Engineer: The target is a thioredoxin family protein from a Bacillota bacterium: MPHEEARQSDVLTLTTENFDELAVRSPIPVLVEFGAPWCADCRRLDAAVGALAVRYRGTVRFGRVDVEREPKLAVLCGAGGLPSVLLMQKGRMYAHVGGALPLPHYERLLDRLLSGKPAGGRE

The starting nanobody, numbered sequentially along its chain, is: EVQLVESGGGLVQAGGSLGLSCSASGLNFVFAYNGWYRQAPGKQREFVARITFSETTNYADTVKGRFTISRDNAKNTVYLQMNSLKPEDTAVYYCSSEFGNDETYWGQGTLVTVSS

In silico complex, binder last:
């Protein structure tokens, strides 16, 4: 069954070569996950990002950066600790979140971004 | 709010060097394309140099080999090092910051005068 190819396209692999086109110049908001294969919390976040990618298909683009393969890109994006998530819109940082948080936290951030609200956490 | 401020302009003799800087406030340059443009009296604004977030650079043919664009993300600042200056380099120099295909921000300009 061809469902696995559709799921692979839900979260893009981001590299120094494609980041400008796929993330910076993206016509829709982008969520970027920074992680590494040896990071246990990163693997937990991977599962959450996969679920988000299905839920927000077509409205948010999802990508993953392996910081061991792309150390310069990680530094340029300010990814100091693992895991972390960067939300981008119109080539600008909307939010930068450290750690592997529960799925609803990311859903609230994405919903606020899509409704034009600031990234504030009070509500 | 976003604000770009150029500095470093002044009077310099032909053959000399001058460094320009452009600092941003209310904005993080990290994902921007940054550029320098110039406008001589009575002429249209022309492209000088551009740098992408991944530090790929492009130059106008008239300045290639003499001018160097760079940036320092920690200081939120973009630079233009100008060497081997000529009287025809006399102009007001403007920095720019472009985000995706959406908005371009401009500084107020800094005057560079190259005397012979």
């Amino acid at each position: 069954m061809p469902h696995e190819e559709a799921r692979q396209s839900d979260v893009l692999t981001l590299t120094t070569e494609n980041f400008d086109e796929l993330a910076v110049r993206s016509p829709i908001p982008v969520l970027v996950e920074f992680g590494a294969p040896w990071c246990a919390d990163c693997r937990r976040l991977d599962a959450a990002v996969g679920a988000l990618a299905v839920r927000y298909r077509g409205t948010v683009r999802f990508g993953r950066v392996d910081v061991e393969r792309e150390p310069k890109l990680a530094v340029l994006c300010g990814a100091g600790g693992l895991p972390s998530v960067l939300l981008m819109q119109k080539g600008r940082m909307y939010a930068h979140v450290g750690g592997a948080l529960p799925l609803p936290h990311y859903e609230r951030l994405l919903d606020r971004l899509l409704s034009g609200k600031p990234a504030g956490g009070r509500e | 709010e976003v604000q770009l401020v150029e500095s470093g302009g002044g009077l310099v003799q032909a053959g000399g060097s001058l460094g320009l800087s452009c600092s941003a406030s209310g904005l993080n340059f990290v994902f921007a394309y940054n550029g320098w443009y110039r406008q001589a009296p009575g002429k249209q604004r022309e492209f000088v140099a551009r740098i992408t977030f991944s530090e790929t650079t492009n130059y106008a043919d008239t300045v290639k080999g003499r001018f160097t664009i760079s940036r320092d993300n920690a200081k939120n600042t973009v630079y233009l090092q100008m060497n081997s200056l000529k009287p025809e380099d006399t102009a007001v120099y403007y920095c720019s910051s472009e985000f995706g295909n959406d908005e371009t921000y401009w500084g107020q300009g800094t005057l560079v005068t190259v005397s012979s």

Analyst: All structures and binding outcomes here are computed rather than measured.

Engineer: What happens on changing the binder's phenylalanine 31 to isoleucine?

Analyst: Predicted affinity falls. Phe31, in CDR1, rests on a largely hydrophobic target patch that includes Phe19, Val24, Leu86, Met88 and Met93. With isoleucine the model cannot place the binder reliably. A smaller, branched side chain may cover too little of that surface.

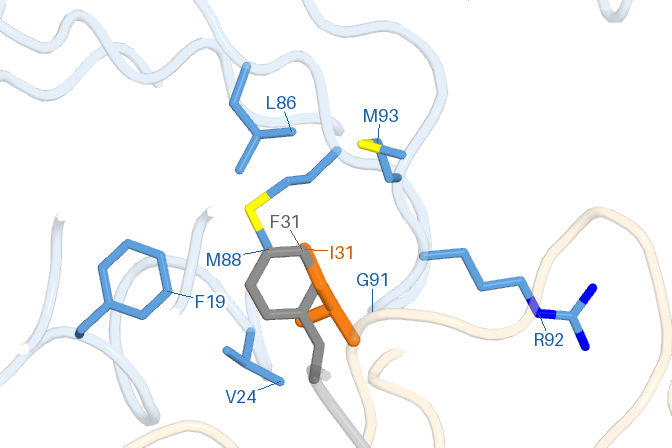
Phenylalanine 31 to isoleucine near Phe19, Leu86 and Met88, with the old side chain gray, the new one orange and target residues blue. Throughout, dashed lines are the polar contacts of just the one model drawn; the text follows the consensus of the predictions, so the two can differ.

Engineer: And serine 54 to threonine, in CDR2?

Analyst: The score is essentially unchanged, so the starting design remains the reference. Serine only grazes the target's Lys72 and Leu76, while threonine leans on Thr16. The binder's Phe53 loses contact with Leu73, perhaps offsetting any gain.

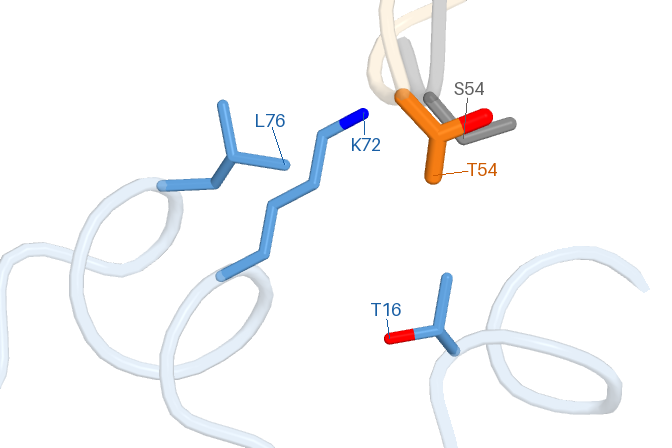
Serine 54 to threonine, with the target's Thr16, Lys72 and Leu76.

Engineer: What about phenylalanine 31 to tryptophan?

Analyst: This is predicted to strengthen binding, and becomes the reference. Tryptophan keeps the target's Cys77, Leu86, Met88 and Met93 but loses Phe19, Val24 and Gly91, and Phe53 again leaves Leu73. A broader ring may suit the patch, though the contacts alone don't explain the gain.

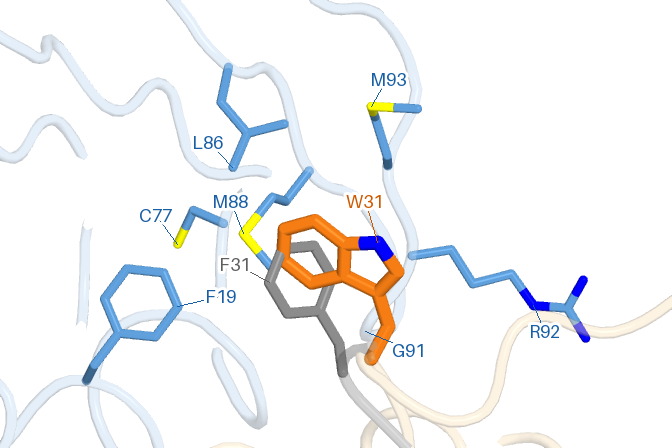
Phenylalanine 31 to tryptophan, with the target's Cys77, Leu86, Met88 and Met93.

Engineer: How does aspartate 102 to glutamine fare, in CDR3?

Analyst: It is inferior by the score. Both side chains lie against Lys90 in a target loop. Aspartate forms a salt bridge there in the starting design, so losing a negative charge near the lysine is a plausible cause.

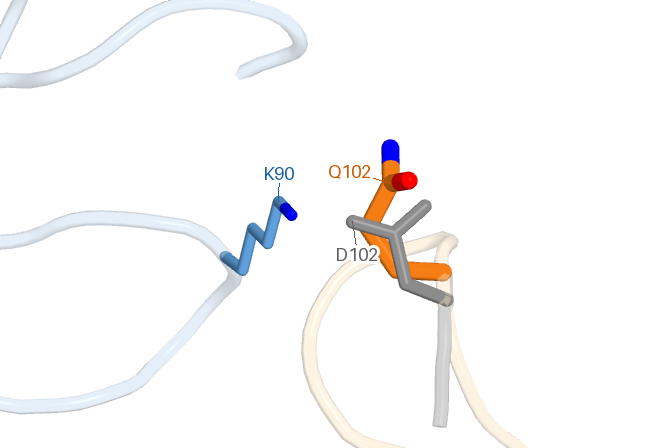
Aspartate 102 to glutamine beside the target's Lys90.

Engineer: Suppose we combine phenylalanine 53 to leucine with serine 54 to glycine?

Analyst: That design is far less likely to bind, by the model, and has no dependable pose. In the reference, Phe53 covers the target's helical residues Phe19, Val24, Leu76 and Cys77, while Ser54 hydrogen-bonds to Asp20. The pair removes a ring and a hydroxyl, and either loss could matter.

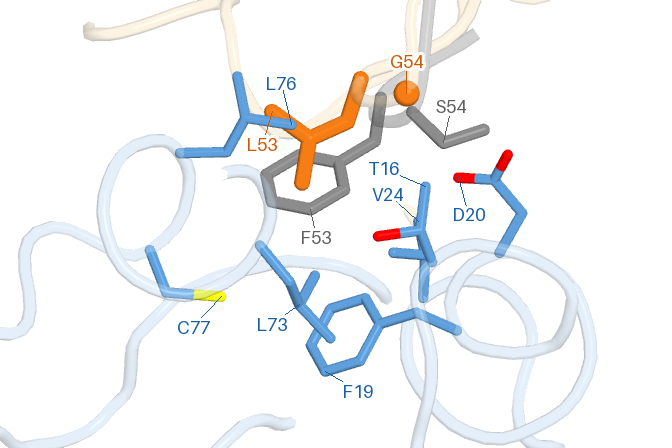
Phenylalanine 53 to leucine and serine 54 to glycine, overlaid on the earlier pose near the target's Phe19, Asp20 and Leu76.

Engineer: What does tyrosine 33 to phenylalanine do?

Analyst: Predicted affinity rises sharply, making this the reference. Either ring, in CDR1, sits against the target's Asp20, Val24 and Arg25. The gain comes despite the binder's Arg50 now lying near the like-charged Arg25. The contacts don't account for it, but tyrosine's hydroxyl may be costly to bury without a partner.

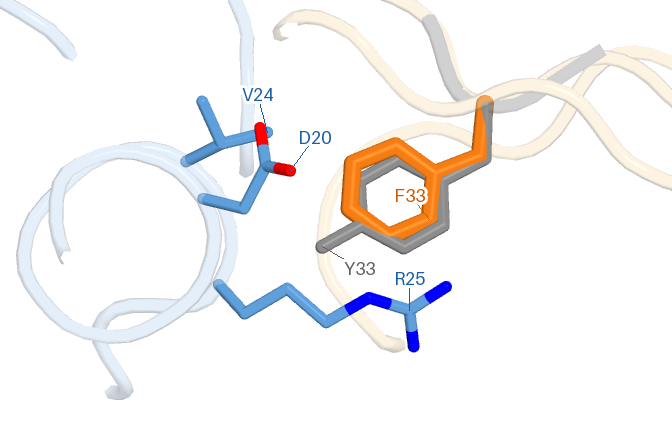
Tyrosine 33 to phenylalanine, with the target's Asp20, Val24 and Arg25.

Engineer: How about asparagine 101 to glutamine together with glutamate 103 to glutamine?

Analyst: Predicted affinity holds about level, and the reference stays. Gln101 keeps a hydrogen bond to the backbone of the target's Arg25 but loses the one to its side chain. Gln103 gives up the salt bridge to Arg92. Meanwhile the binder's Trp31 reaches Arg92 and its Arg50 moves away from Arg25, which may compensate.

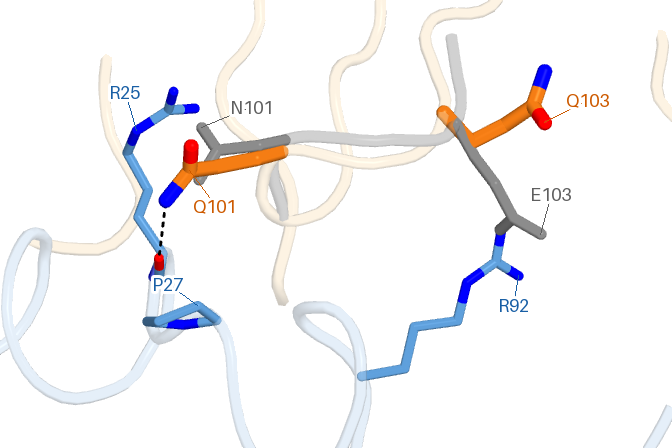
Asparagine 101 and glutamate 103 each to glutamine, with the target's Arg25 and Arg92.

Engineer: And serine 54 to threonine paired with phenylalanine 99 to valine?

Analyst: The design is superior by the score and takes over as the reference. Thr54 retains serine's hydrogen bonds to the target's Asp20, nestles against Phe19 and adds a backbone hydrogen bond to Lys72. Val99, in CDR3, touches Gly91 as well as Arg92.

The binder's Phe29 also pairs backbones with Met93, Trp31 trades Met93 for Phe19, and Asn101 loses a hydrogen bond to Arg25. Threonine alone was neutral in an earlier background, so neither substitution can take sole credit.

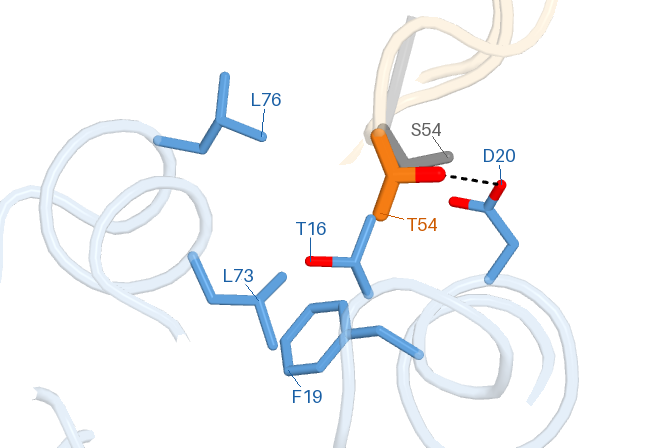
Serine 54 to threonine, with the target's Thr16, Phe19 and Asp20.

Engineer: What comes of valine 30 to leucine, in CDR1?

Analyst: The design is about as likely to bind, by the model, and isn't kept. Both residues rest on Arg92 in a target strand, and the binder's Trp31 picks up Gly91. The extra length seems to offer little.

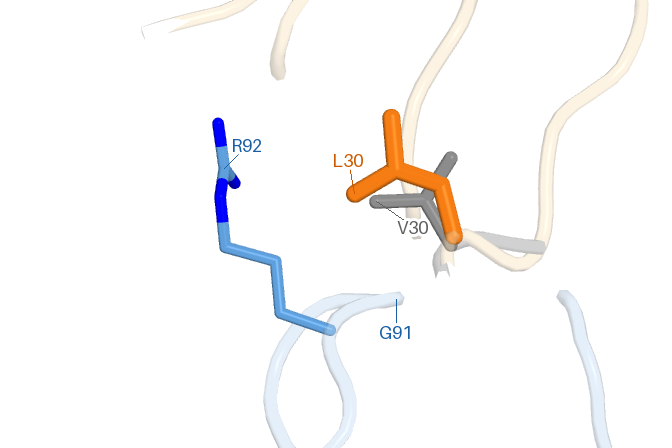
Valine 30 to leucine beside the target's Gly91 and Arg92.

Engineer: And threonine 52 to isoleucine?

Analyst: This is predicted to weaken binding greatly, and the binder's placement becomes uncertain. Thr52, in CDR2, hydrogen-bonds to the target's Asp20. Isoleucine is similarly branched but has no hydroxyl, so it probably crowds the carboxylate while depriving it of a partner.

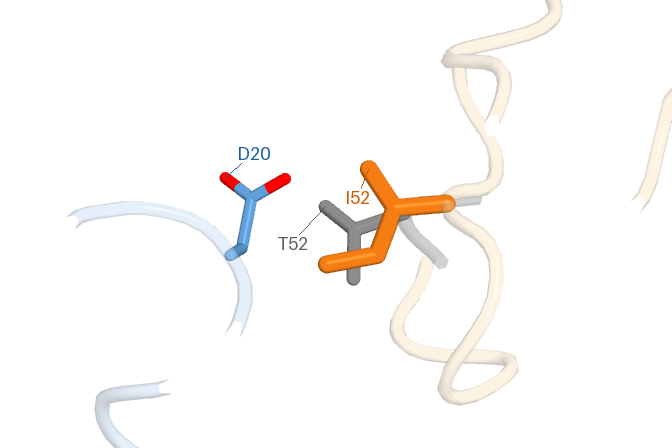
Threonine 52 to isoleucine beside the target's Asp20.

Engineer: What if we take tryptophan 31 back to phenylalanine?

Analyst: The score barely moves, and the reference keeps tryptophan. Phenylalanine gives up the target's Phe19, Ala23 and Cys77 and settles toward Gly91, Arg92 and Met93. Both rings cover Val24, Leu86 and Met88, and the backbone hydrogen bond to Gly91 survives. Tryptophan's earlier advantage apparently depends on the surrounding residues.

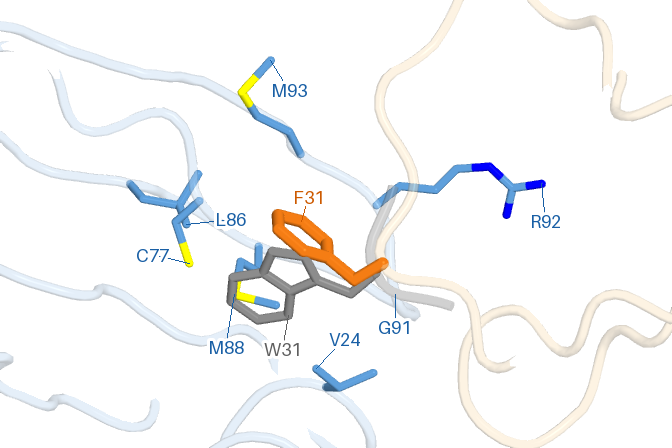
Tryptophan 31 to phenylalanine, with the target's Val24, Leu86, Met88 and Gly91.

Engineer: How does phenylalanine 33 to leucine compare?

Analyst: Predicted affinity falls steeply. Where the ring spans the target's Asp20, Val24 and Arg25, leucine merely brushes Arg25, and the binder's Thr52 loses its hydrogen bond to Asp20. Being hydrophobic seems insufficient here, and the ring's shape may also steady the neighboring CDR2 contacts.

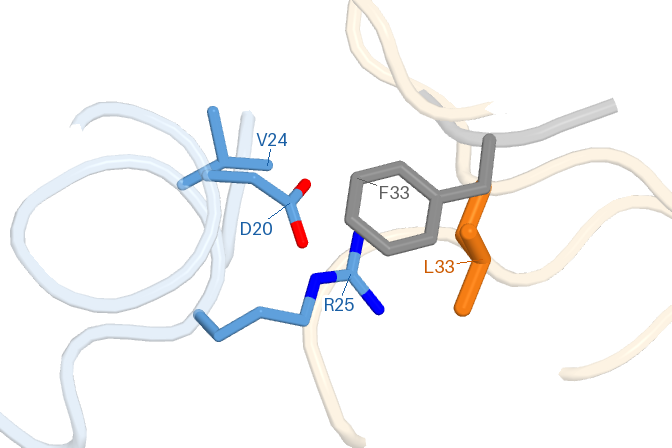
Phenylalanine 33 to leucine, with the target's Asp20, Val24 and Arg25.

Engineer: What about tyrosine 105 to leucine, in CDR3?

Analyst: By the model, it is much less likely to bind. Tyr105 hydrogen-bonds to the target's Arg92, whereas leucine makes no lasting contact. The binder's Phe29 also loses its backbone bond to Met93, and Trp31 leaves Cys77. The tyrosine may help hold the binder against that strand.

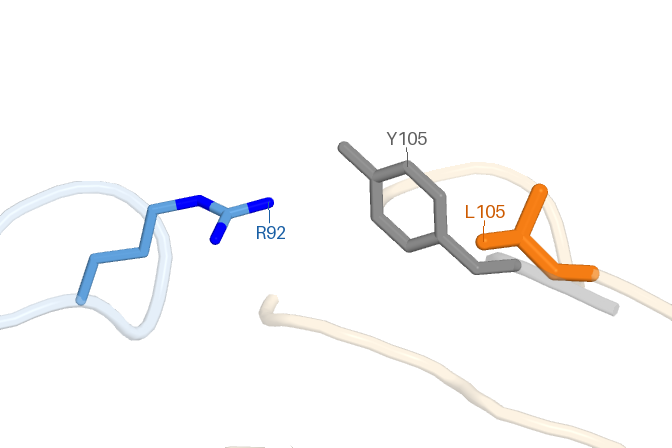
Tyrosine 105 to leucine beside the target's Arg92.

Engineer: Take phenylalanine 29 to asparagine along with phenylalanine 53 to isoleucine.

Analyst: That pair is far inferior by the score. Asn29 preserves the backbone bond and packing with the target's Met93. Ile53, however, retains only Leu76, losing Phe19, Val24 and Cys77. The binder's Trp31 shifts toward the strand, and Thr54 loses its bond to Lys72. The contacts point toward position 53, though neither substitution is tested alone.

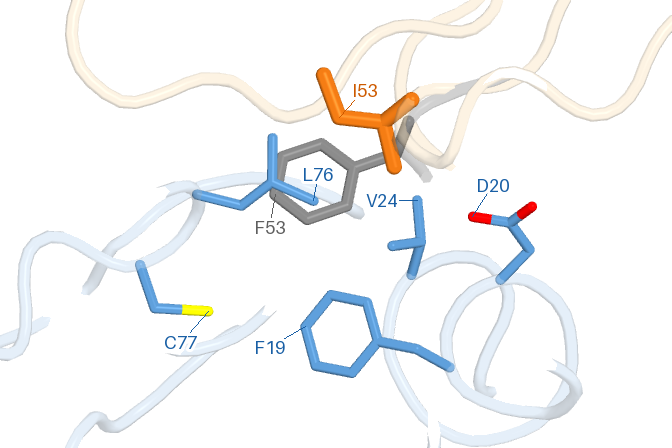
Phenylalanine 53 to isoleucine, with the target's Phe19, Val24, Leu76 and Cys77.

Engineer: And tryptophan 31 to phenylalanine with glycine 100 to leucine?

Analyst: Together they are predicted to weaken binding markedly. Phe31 sits as it does when introduced alone, which is neutral, so Leu100 is the likely cause. Glycine's backbone hydrogen-bonds to the target's Arg25, while leucine lies against Lys90 instead. The binder's Val99 and Glu103 lose Arg92, and Asn101 loses Arg25, suggesting that a side chain here reshapes CDR3.

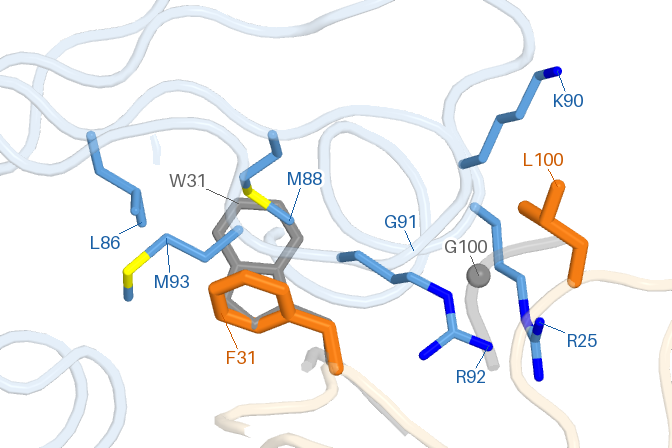
Tryptophan 31 to phenylalanine and glycine 100 to leucine, with the target's Arg25, Met88, Lys90 and Arg92.

Engineer: What follows from glutamate 55 to glycine plus glutamate 103 to serine?

Analyst: Predicted affinity falls a long way. Glu55, in CDR2, forms a salt bridge with the target's Lys72, and Glu103 with Arg92. Neither replacement holds a stable contact. An earlier design tolerates losing the Arg92 bridge, which hints at position 55, but its background and replacement differ.

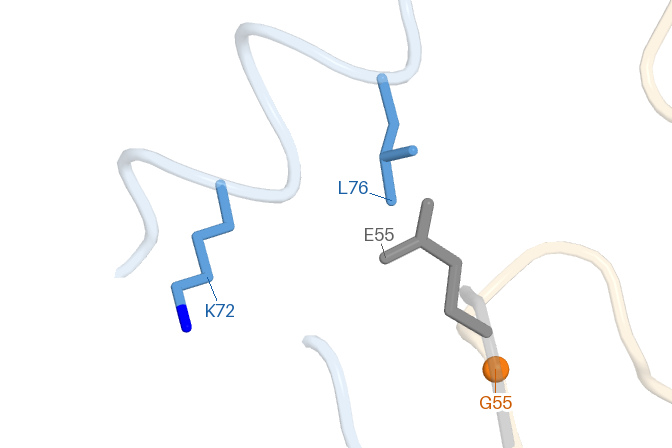
Glutamate 55 to glycine, with the target's Lys72 and Leu76.

Engineer: And tryptophan 31 to tyrosine with phenylalanine 33 to asparagine?

Analyst: The design is much inferior by the score. Tyr31 makes the same contacts as phenylalanine there. Asn33 hydrogen-bonds to the target's Asp20 but abandons Val24 and Arg25, while the binder's Thr52 and Thr54 lose their bonds to Asp20. Losing the ring at 33 is the likelier cause, as with leucine, although tyrosine's hydroxyl could contribute.

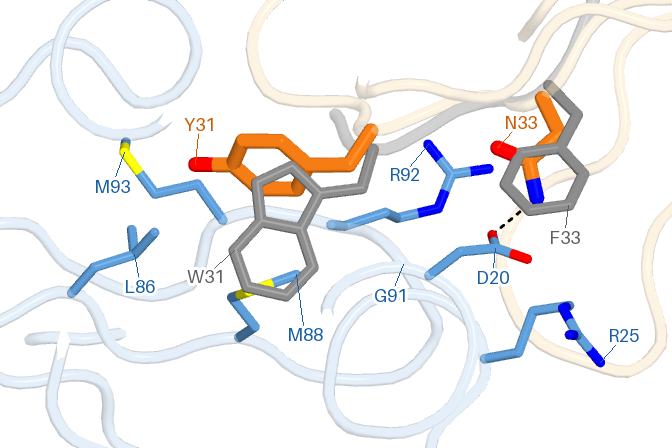
Tryptophan 31 to tyrosine and phenylalanine 33 to asparagine, with the target's Asp20, Arg25, Leu86 and Met88.

Engineer: Which design comes out best overall?

Analyst: The one carrying phenylalanine 31 to tryptophan, tyrosine 33 to phenylalanine, serine 54 to threonine and phenylalanine 99 to valine. Its interface is confidently modelled, and it is predicted to bind far more strongly than the start.

Its sequence is: EVQLVESGGGLVQAGGSLGLSCSASGLNFVWAFNGWYRQAPGKQREFVARITFTETTNYADTVKGRFTISRDNAKNTVYLQMNSLKPEDTAVYYCSSEVGNDETYWGQGTLVTVSS

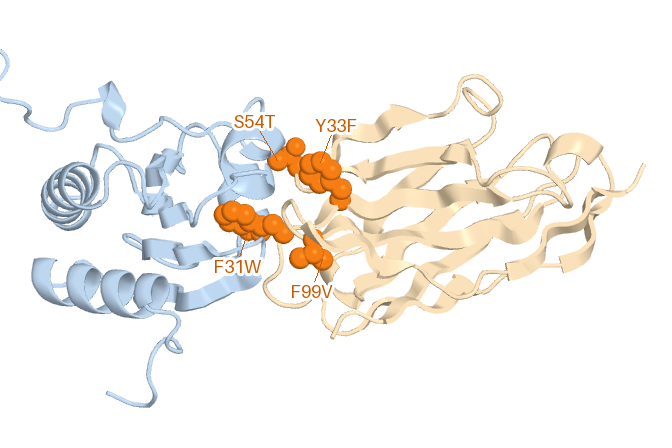
The final complex, with the target pale blue, the binder pale orange and side chains that differ from the start as orange spheres.

Engineer: What does this target want from a binder?

Analyst: The predictions favor aromatic rings on its hydrophobic surface: tryptophan or phenylalanine at binder position 31 over Leu86 and Met88, phenylalanine at 33 against Val24 and Arg25, and probably phenylalanine at 53 between Phe19 and Leu76.

Around those rings, they favor polar partners for the target's charges: hydroxyls at 52 and 54 for Asp20, tyrosine at 105 for Arg92, aspartate at 102 near Lys90 and, less certainly, glutamate at 55 for Lys72. In CDR3, glycine suits 100, and valine at 99 works alongside Thr54. Positions 30, 101 and 103 appear to tolerate conservative changes.

They argue against replacing the interface rings with aliphatic side chains, having a hydroxyl on the ring at 33, removing the hydroxyl at 52, adding bulk at 100, or stripping both glutamates at 55 and 103.